# Fitting an antibody to an acidic surface of TssJ

How does an antibody grip a surface on which small hydrophobic patches lie among many carboxylates? Burying a patch is favorable, but taking water from a neighboring acid is costly unless a charge or hydrogen bond replaces it. This is the problem posed by a site on TssJ, a type VI secretion system lipoprotein from Myxococcota.

Target: MRRGFPLWVAAGLTGLMSSACSPTVLPIKEPDNCKFQEVTLHIISSGDTNRAPNGEPRPVQLRVYQLANDVSIHNASFEQVWREETETLGDDLVKGEELPIYPSTRTQLKFERDDKAQHVAAAGLFRTPKGRSWYTVFDLPPAPSEGACGLKGEDGGPPPNPEFYVWIDESRVEDGIEHAEDVPEGRVQAVESQAKAPAKAAPTPGD

Starting antibody Fv: VH: EVQLEESGGGLVTPGGSLRLSCAASGYIRSDSGMSWVRQTPEKRLEWVAFIFDKNGRTSYPDTVKGRFTISRDDAKNTLYLQMSSLQSEDTAMYYCTRYYNPNLQYWGRGTTLTVSS VL: QAVVTQESALTTSPGETVTLTCRSSTGPLTSVHLVNWVQEKPDHLFTGLIGAMFSRSAGVPVRFSGSLIGGKAALTITGAQTEDEAIYFCALLRKRSTVFGGGTKLTVL

Folding the sequences together gives this model.
């Protein structure tokens, strides 16, 4: 009743073999729910988001990337990510999706973490991007090992699902934890993820 | 495997200054931030300083603003709390804490500051 | 300026289910509020149990759960054990600050 997960091996390390922290842990008896962390991205936008030349705020297309490494995006230009994301991000890009973010909204995006993902990036396709403020990168916690999942019986459940907060203001995408409690009136949405692995097609000249 | 260890506490007279240190060990990567939290003799917890990992922005409650400064030395993996103009109300056990997105998960064992004549 | 309020003390028995609550003076809590639950055991041993209202920290026993009940944050211990005797603080993260409740002393007899 009060133990939500059946069958788990005794907690901790067997005997006195803790010198290496035992990154390989006990065998898994109940596999599936631990393999698939669900990442939640809370996206909060200001009323000043992506202003048009006439001063009116506009939606911005937000690309959400799961990355194996964050080096490519930190070295990329806005135009490279916008126009040539597959070539630009290369093997760093594990999965990606794009969604519109309207001014003064809160959007919840949930997606399944790919086991190769080490980072989540959010990049806004702003009309007037400035410097490097058009994107931000979050580090994912270490992926759960199958052995870590096997330690369920005594002191554990599945590893916690990661949650990140994104703030979008003017032409900036930033860590949004300071805005975590902001709920623009009547503007909370949950969006089902459409994340996909990159296509393996050769780059098309003149895209 | 993340461990936080505070040091530098002690007995100080009112008006004095003291710097607390928090050594972090274990492999700590980008997280939301670190803070100092104190527990008063009345067992109340009070947040006293916060520093963001990404942009280094800091914040403080009004009770310590202008007297306390949080800072980090990334080369030494060490968090500091510089305290000045200490008052008897600052007497407490001071904890170094680390958020692990967004959980206030890791706490040190604390170091005691006593402010008395 | 928020004041966070908790029960001062609760008593339970091994095997029983107990629920601790946490409310804010600024109004009902909702699922967007970042509520943490922290356990203090003897000799100043603090451990974060729950964050973001619902999220159990790694290594925390599954008998601990966070929830939202009637505008209050709640920590439920399903099948309390004697080692759960401790002081439990809730903490509300607000715009680069944290507001702690007064703590609930849980006695397990």
């Amino acid at each position: 009743m009060r133990r939500g997960f059946p069958l788990w091996v005794a907690a901790g390390l067997t005997g006195l073999m803790s010198s290496a922290c035992s990154p390989t842990v006990l065998p898994i008896k109940e596999p599936d729910n631990c393999k698939f962390q669900e990442v939640t991205l809370h996206i909060i936008s200001s009323g000043d988001t992506n202003r048009a030349p006439n001063g009116e705020p506009r939606p911005v297309q937000l690309r959400v990337y799961q990355l194996a490494n964050d080096v490519s995006i930190h070295n990329a230009s806005f135009e490279q990510v916008w126009r040539e994301e597959t070539e630009t991000l290369g093997d760093d890009l594990v999965k990606g999706e794009e969604l519109p973010i309207y001014p003064s909204t809160r959007t919840q995006l949930k997606f399944e973490r790919d086991d190769k993902a080490q980072h989540v990036a959010a990049a806004g396709l702003f009309r007037t991007p400035k410097g490097r403020s058009w994107y931000t990168v979050f580090d994912l916690p270490p992926a759960p090992s199958e052995g870590a999942c096997g330690l369920k019986g005594e002191d554990g459940g599945p590893p916690p699902n990661p949650e990140f907060y994104v703030w979008i203001d003017e032409s900036r995408v930033e860590d949004g934890i300071e805005h975590a409690e902001d709920v623009p009136e009547g503007r909370v949405q949950a969006v089902e993820s459409q994340a996909k692995a990159p296509a393996k097609a050769a780059p098309t000249p003149g895209d | 495997e993340v461990q936080l260890e505070e040091s530098g506490g002690g007995l100080v007279t009112p008006g004095g200054s003291l710097r607390l240190s928090c050594a972090a060990s274990g492999y700590i990567r980008s997280d939301s931030g670190m803070s100092w939290v104190r527990q008063t003799p009345e067992k109340r917890l009070e947040w006293v300083a916060f520093i963001f990992d990404k942009n280094g922005r800091t914040s403080y409650p009004d009770t310590v603003k202008g007297r306390f400064t949080i800072s980090r030395d990334d080369a030494k993996n060490t968090l500091y709390l510089q305290m000045s103009s200490l008052q008897s109300e600052d007497t407490a056990m001071y904890y170094c804490t680390r958020y692990y997105n967004p959980n206030l998960q890791y706490w040190g064992r604390g170091t005691t500051l006593t402010v008395s004549s | 300026q928020a004041v966070v309020t908790q029960e001062s003390a609760l008593t339970t028995s091994p095997g029983e289910t107990v629920t601790l609550t946490c409310r804010s003076s600024t109004g009902p809590l909702t699922s967007v509020h970042l509520v943490n639950w922290v356990q203090e055991k003897p000799d100043h041993l603090f451990t974060g149990l729950i964050g973001a209202m619902f999220s159990r920290s790694a290594g925390v026993p599954v008998r601990f759960s966070g929830s939202l009940i009637g505008g209050k944050a709640a920590l439920t211990i399903t099948g309390a054990q004697t080692e759960d005797e401790a002081i439990y603080f809730c903490a509300l993260l607000r715009k680069r600050s944290t507001v702690f409740g007064g703590g609930t002393k849980l006695t397990v007899l």

All structures and binding effects here are computed, and only experiments could confirm them. Numbering is sequential along each chain, with no antibody scheme applied. Antibody residues are labelled heavy-chain or light-chain, and unlabelled residues belong to the target. Each variant is compared with the parent, the best design so far.

## Light-chain L34M and S55Y

This pair is predicted to bind far worse, and yields no reliable pose. In the parent, light-chain L34 in CDR-L1 rests against Y165, I177 and A180, while light-chain S55 in CDR-L2 only grazes P160. Flexible methionine may fit that hydrophobic patch less well than branched leucine, or tyrosine may crowd its surroundings; the effects cannot be separated.

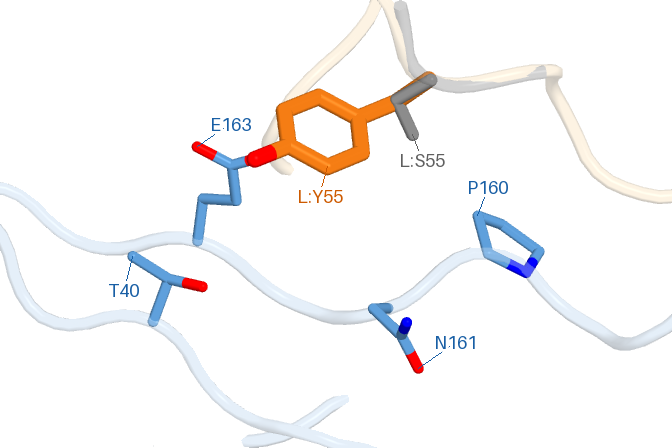
Light-chain S55Y laid onto the parent's pose near target T40, P160, N161 and E163, with the old side chain gray, the new one orange and target residues blue. Dashes in these pictures mark polar contacts in a single prediction; the text follows the consensus of the predictions, so the two can differ.

## Heavy-chain Y100L with light-chain H33L and R96Y

The prediction is essentially unchanged, so the parent stays. Heavy-chain position 100 in CDR-H3 loses its packing on P141, and light-chain position 96 in CDR-L3 gives up a salt bridge to E178. In the shifted pose, light-chain L33 packs against E181 and heavy-chain D31 hydrogen bonds to T136 and the V137 backbone, which may offset those losses.

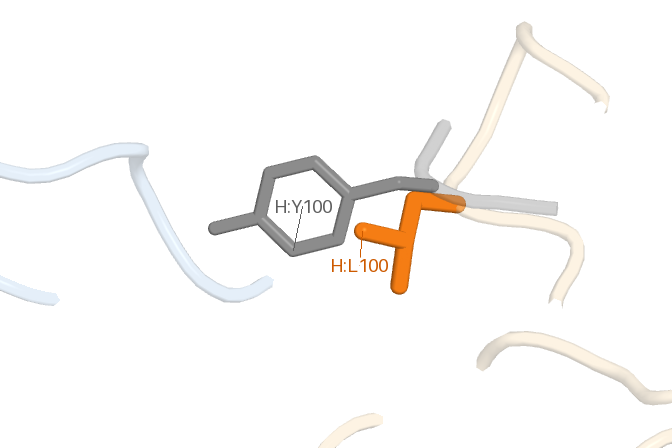
Heavy-chain Y100L, with the parent laid onto the new pose and no target residue close enough to draw.

## Heavy-chain D31T, D53P and K54H

This variant comes out ahead in the prediction and becomes the parent. In CDR-H1, heavy-chain T31 packs against D139, where aspartate had no lasting contact. In CDR-H2, heavy-chain H54 keeps lysine's hydrogen bond to the V137 backbone and its packing on F138 and D175, while heavy-chain P53, like its predecessor, makes no stable contact. Heavy-chain Y100 also gains contacts with P142 and P159. Removing negative charges near an acidic surface plausibly helps, though no single substitution can take the credit.

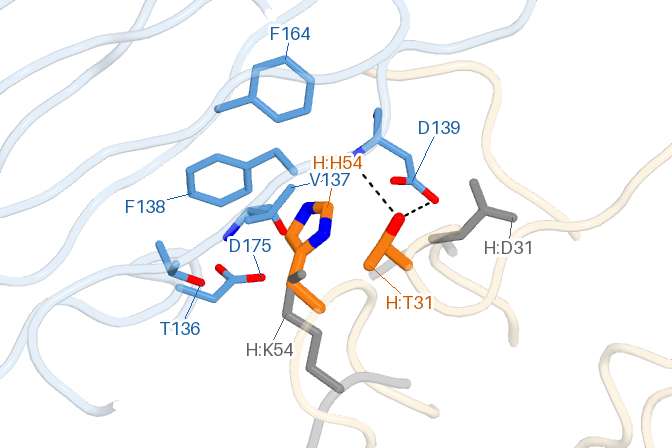
Heavy-chain K54H and D31T with target T136, V137, F138, D139, F164 and D175.

## Heavy-chain R29I and light-chain R94I

Predicted binding is far worse with these isoleucines. Heavy-chain R29 in CDR-H1 formed a salt bridge with D70, and light-chain R94 in CDR-L3 with E181. Isoleucine cannot pair with a carboxylate and makes little or no contact at either site. The pose shifts too, taking heavy-chain F52 off I177, so the cost may reflect both the combined loss of charge and the rearrangement.

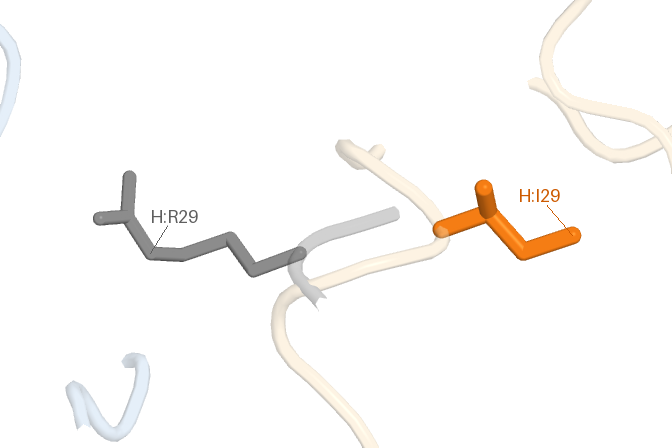
Heavy-chain R29I, with the parent laid onto the new pose and no target residue in drawing range.

## Heavy-chain T31M and R57N with light-chain R94H

These substitutions leave the prediction about level and are not kept. Heavy-chain M31 loses threonine's packing on D139, and heavy-chain N57 in CDR-H2 loses arginine's salt bridge to E178. Light-chain H94, however, hydrogen bonds to E181 and packs against it, suggesting that a polar ring can stand in for the salt bridge. As the pose moves, heavy-chain Y99 gains packing on I177.

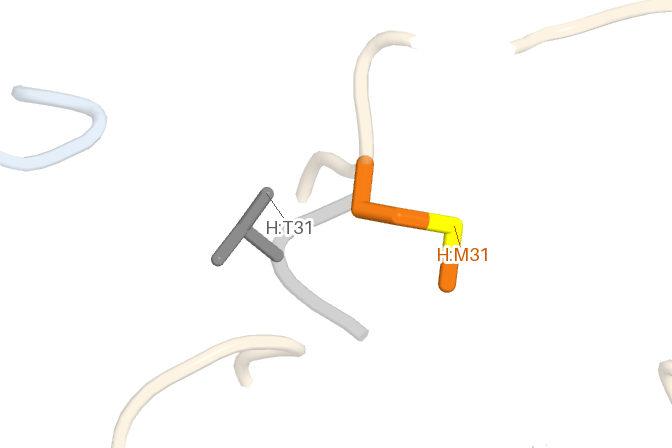
Heavy-chain T31M, with the parent laid onto the new pose and no target residue near enough to show.

## Heavy-chain F52K and light-chain S55N

This pair is predicted to bind better and is carried forward as the new parent. Heavy-chain F52 in CDR-H2 lay against I177 and E178. Lysine instead forms a salt bridge with E174 and hydrogen bonds to H179 and the D175 backbone, a good chemical match for this acidic stretch. The pose shifts so that heavy-chain F50 takes over the packing on I177 and E178. Light-chain N55 only brushes P160, N161 and E163, making lysine the likelier contributor, although it is not tested alone.

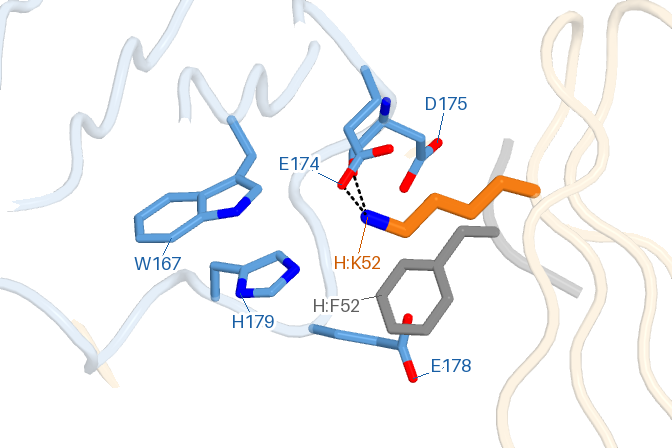
Heavy-chain F52K, with the earlier parent laid onto the new pose, beside target W167, E174, D175, E178 and H179.

## Heavy-chain S59Y, Y99M and N101S

The variant falls behind in the prediction. In CDR-H3, heavy-chain N101 packed on F164 and I177 and hydrogen bonded to D175 and the Y165 backbone; serine keeps only glancing contacts. Heavy-chain M99 loses tyrosine's hold on I177. In CDR-H2, heavy-chain Y59 preserves serine's hydrogen bond to E178, but its bulk may contribute to a shift that pulls heavy-chain F50 off that residue.

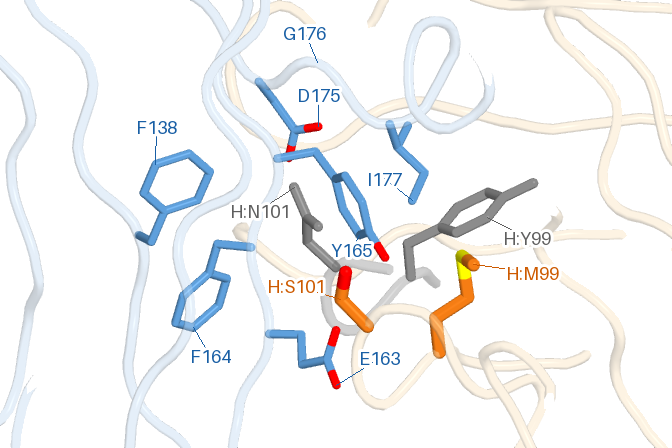
Heavy-chain N101S and Y99M with target F138, E163, F164, Y165, D175, G176 and I177.

## Heavy-chain H54Y, S59K and N101E

Here the prediction is far worse. In the current parent, heavy-chain H54 hydrogen bonds to the backbones of R132 and Y135 and packs on Y135 and T136; tyrosine trades all this for contact with H74. Heavy-chain E101 still packs on F164 and I177, but brings a negative charge close to D175, probably causing repulsion. A new salt bridge from heavy-chain K59 to E178 apparently cannot compensate.

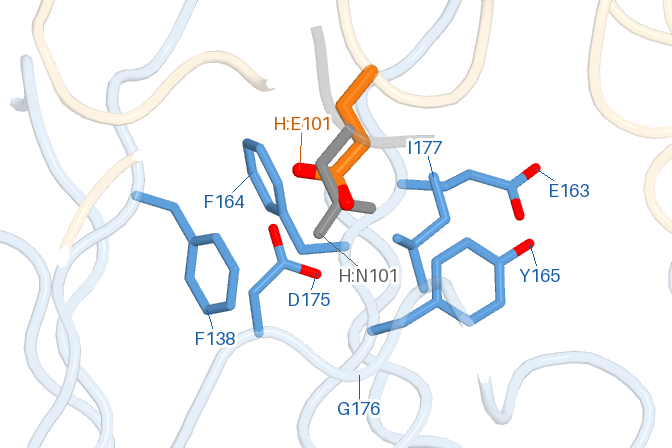
Heavy-chain N101E with target F138, E163, F164, Y165, D175, G176 and I177.

## Heavy-chain H54Y and N101R with light-chain R94W

This combination also comes out far behind in the prediction, with no dependable pose. Arginine at heavy-chain 101 should complement D175 in charge but may be too long for asparagine's place, and tryptophan at light-chain 94 cannot form the salt bridge to E181. Heavy-chain H54Y is shared with the previous variant, which makes it suspect without proving it responsible.

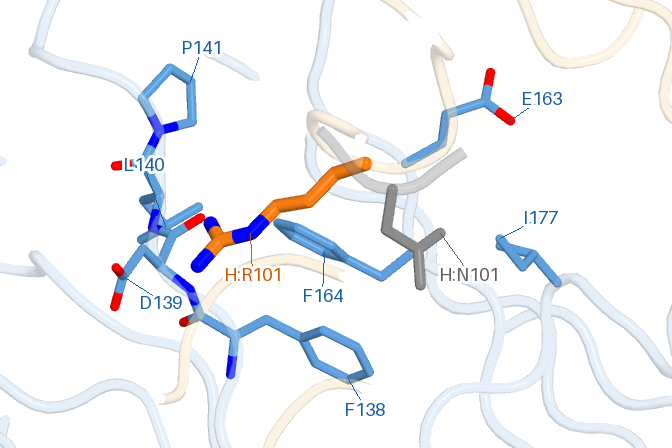
Heavy-chain N101R laid onto the parent's pose among target F138, D139, L140, P141, E163, F164 and I177.

## Heavy-chain Y27V with light-chain S31N and R94Y

Predicted binding hardly moves, and the parent is retained. Heavy-chain position 27 in CDR-H1 has no lasting contact either way. Light-chain N31 in CDR-L1 loses serine's hydrogen bond to E185, and light-chain Y94 only skims E181. New interactions, including a salt bridge from heavy-chain K52 to E178, may balance these losses. The salt bridge at light-chain 94 thus appears dispensable in some settings.

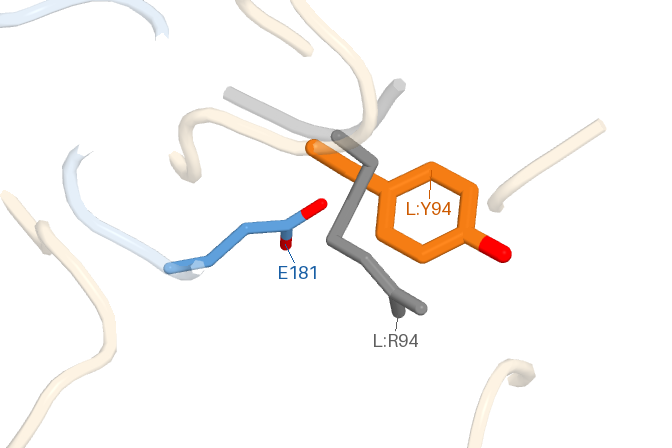
Light-chain R94Y beside target E181.

## Heavy-chain Y99M and N101G

This pair roughly ties with the parent in the prediction and is not adopted. Heavy-chain M99 now keeps the packing on I177, while glycine at heavy-chain 101 sheds asparagine's hydrogen bonds. The pose shifts, and light-chain T30, N55 and K95 gain contacts with E185, E163 and E178, respectively. Neither replaced side chain seems essential, so the earlier setback with heavy-chain S59Y, Y99M and N101S cannot simply be blamed on methionine.

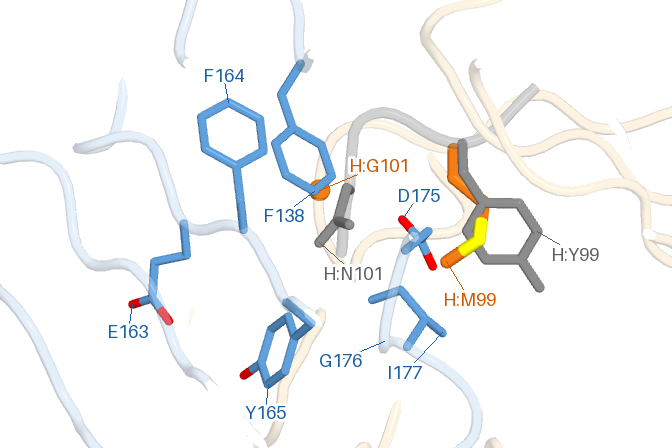
Heavy-chain N101G and Y99M with target F138, E163, F164, Y165, D175, G176 and I177.

## Heavy-chain T31V and S59D with light-chain N55L

No clear predicted difference emerges, so the parent stands. Valine at heavy-chain 31 lacks threonine's hydroxyl and loses the hydrogen bond to D139, while aspartate at heavy-chain 59 loses serine's to E178. In return, light-chain L55 packs against E163, and heavy-chain K52 and R57 form salt bridges with E178, perhaps making up the deficit.

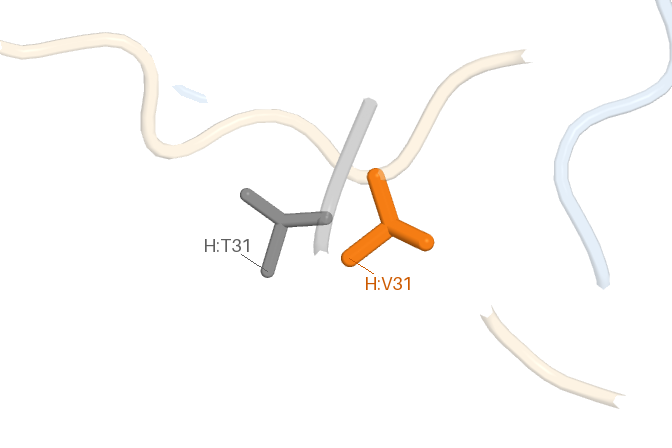
Heavy-chain T31V, with the parent laid onto the new pose and no target residue close enough to appear.

## Light-chain L93A and R96N

Trimming these CDR-L3 side chains is predicted to make binding worse. Light-chain L93 packed on E178, which alanine no longer reaches. Light-chain R96 lay against H179, hydrogen bonded to it and formed a salt bridge with D182; the shorter, neutral asparagine merely brushes E178. Heavy-chain Y100 and N101 also lose hydrogen bonds to the target backbone, suggesting that the loosening spreads.

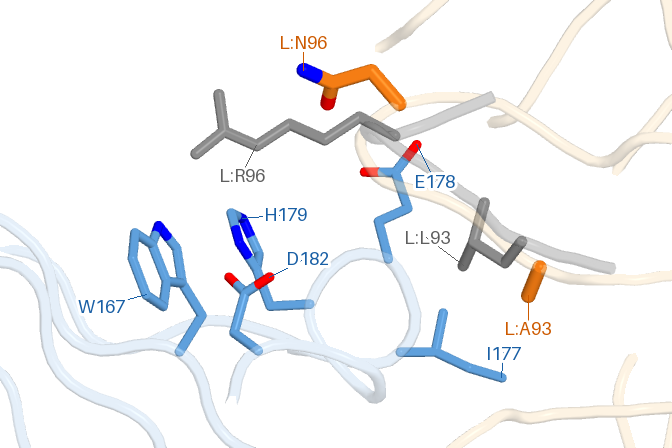
Light-chain R96N and L93A with target W167, I177, E178, H179 and D182.

## Heavy-chain K52R with light-chain S31Y and S57V

The prediction puts this variant far behind. Heavy-chain R52 forms salt bridges with E174 and E178 but lacks lysine's hydrogen bonds to H179 and the D175 backbone, and heavy-chain F50 leaves I177. Light-chain Y31 loses the hydrogen bond to E185, and light-chain V57 in CDR-L2 loses a faint contact with P160. Some of these contacts also vanish in variants that tie, so they do not fully explain the drop.

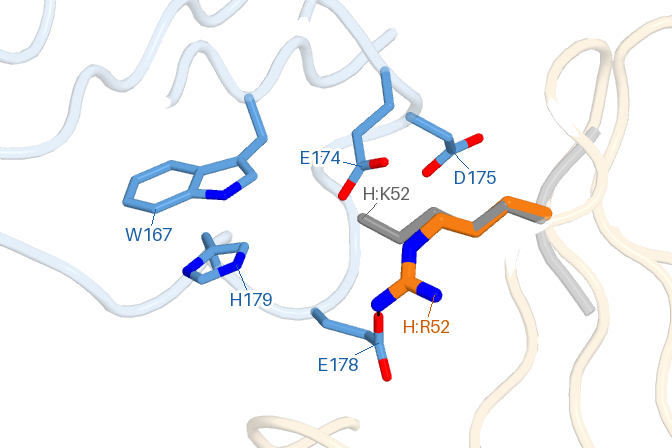
Heavy-chain K52R with target W167, E174, D175, E178 and H179.

## Heavy-chain Y100L with light-chain L34Y and R96V

This set is predicted to bind far worse, and no trustworthy pose is found. Leucine cannot reproduce heavy-chain Y100's side-chain hydrogen bonding to the D139 and L140 backbones, and valine cannot pair with D182 as light-chain R96 does. Both positions tolerated change in the starting design, albeit in a different pose. Suspicion therefore also falls on light-chain L34Y, whose ring may crowd Y165, I177 and A180.

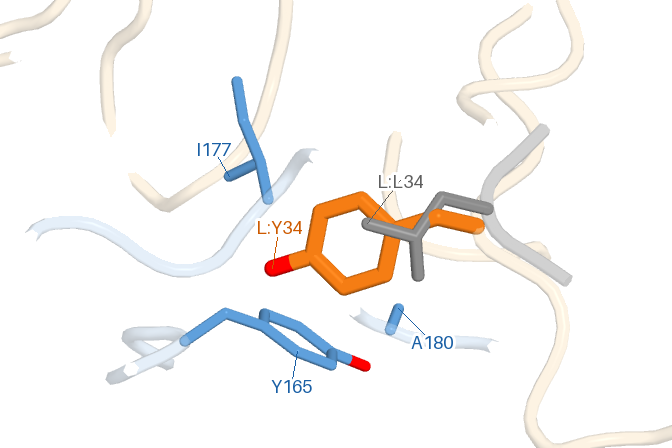
Light-chain L34Y laid onto the parent's pose against target Y165, I177 and A180.

## The resulting antibody

The best design carries heavy-chain D31T, F52K, D53P and K54H with light-chain S55N. It is predicted to bind far better than the starting antibody, and its interface is modelled with confidence.

Final sequence: VH: EVQLEESGGGLVTPGGSLRLSCAASGYIRSTSGMSWVRQTPEKRLEWVAFIKPHNGRTSYPDTVKGRFTISRDDAKNTLYLQMSSLQSEDTAMYYCTRYYNPNLQYWGRGTTLTVSS VL: QAVVTQESALTTSPGETVTLTCRSSTGPLTSVHLVNWVQEKPDHLFTGLIGAMFNRSAGVPVRFSGSLIGGKAALTITGAQTEDEAIYFCALLRKRSTVFGGGTKLTVL

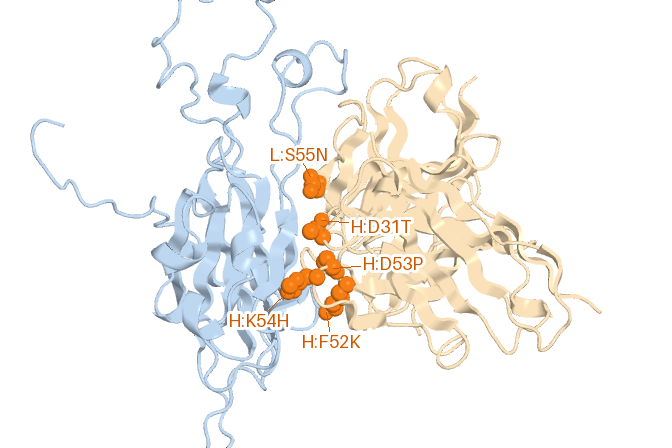
The whole final complex, with the target pale blue, the antibody pale orange and side chains that differ from the start as orange spheres.

## What this surface asks of a binder

The predictions favor hydrophobic cover for the patch around Y165, I177 and A180, supplied by light-chain L34 with heavy-chain F50 and Y99 on I177. Around it, they favor positive side chains that reach the acids: heavy-chain K52 at E174, and light-chain R96 at D182, supported by light-chain L93 against E178. Light-chain 94, facing E181, appears more permissive, with histidine and tyrosine both occurring in variants that tie.

Hydrogen bonds complete the modelled fit, from heavy-chain T31 to D139, heavy-chain H54 and Y100 to the target backbone, and heavy-chain N101 to D175 and the Y165 backbone, although glycine can be accommodated at that last position.

The predictions argue against replacing light-chain L34, putting tyrosine at heavy-chain 54, placing a charged residue at heavy-chain 101, or swapping both heavy-chain R29 and light-chain R94 for isoleucine. Even arginine for heavy-chain K52 cannot be assumed safe. Because every substitution comes in a group, these preferences are inferences, but together they favor charge complementarity from side chains that also fit the space available.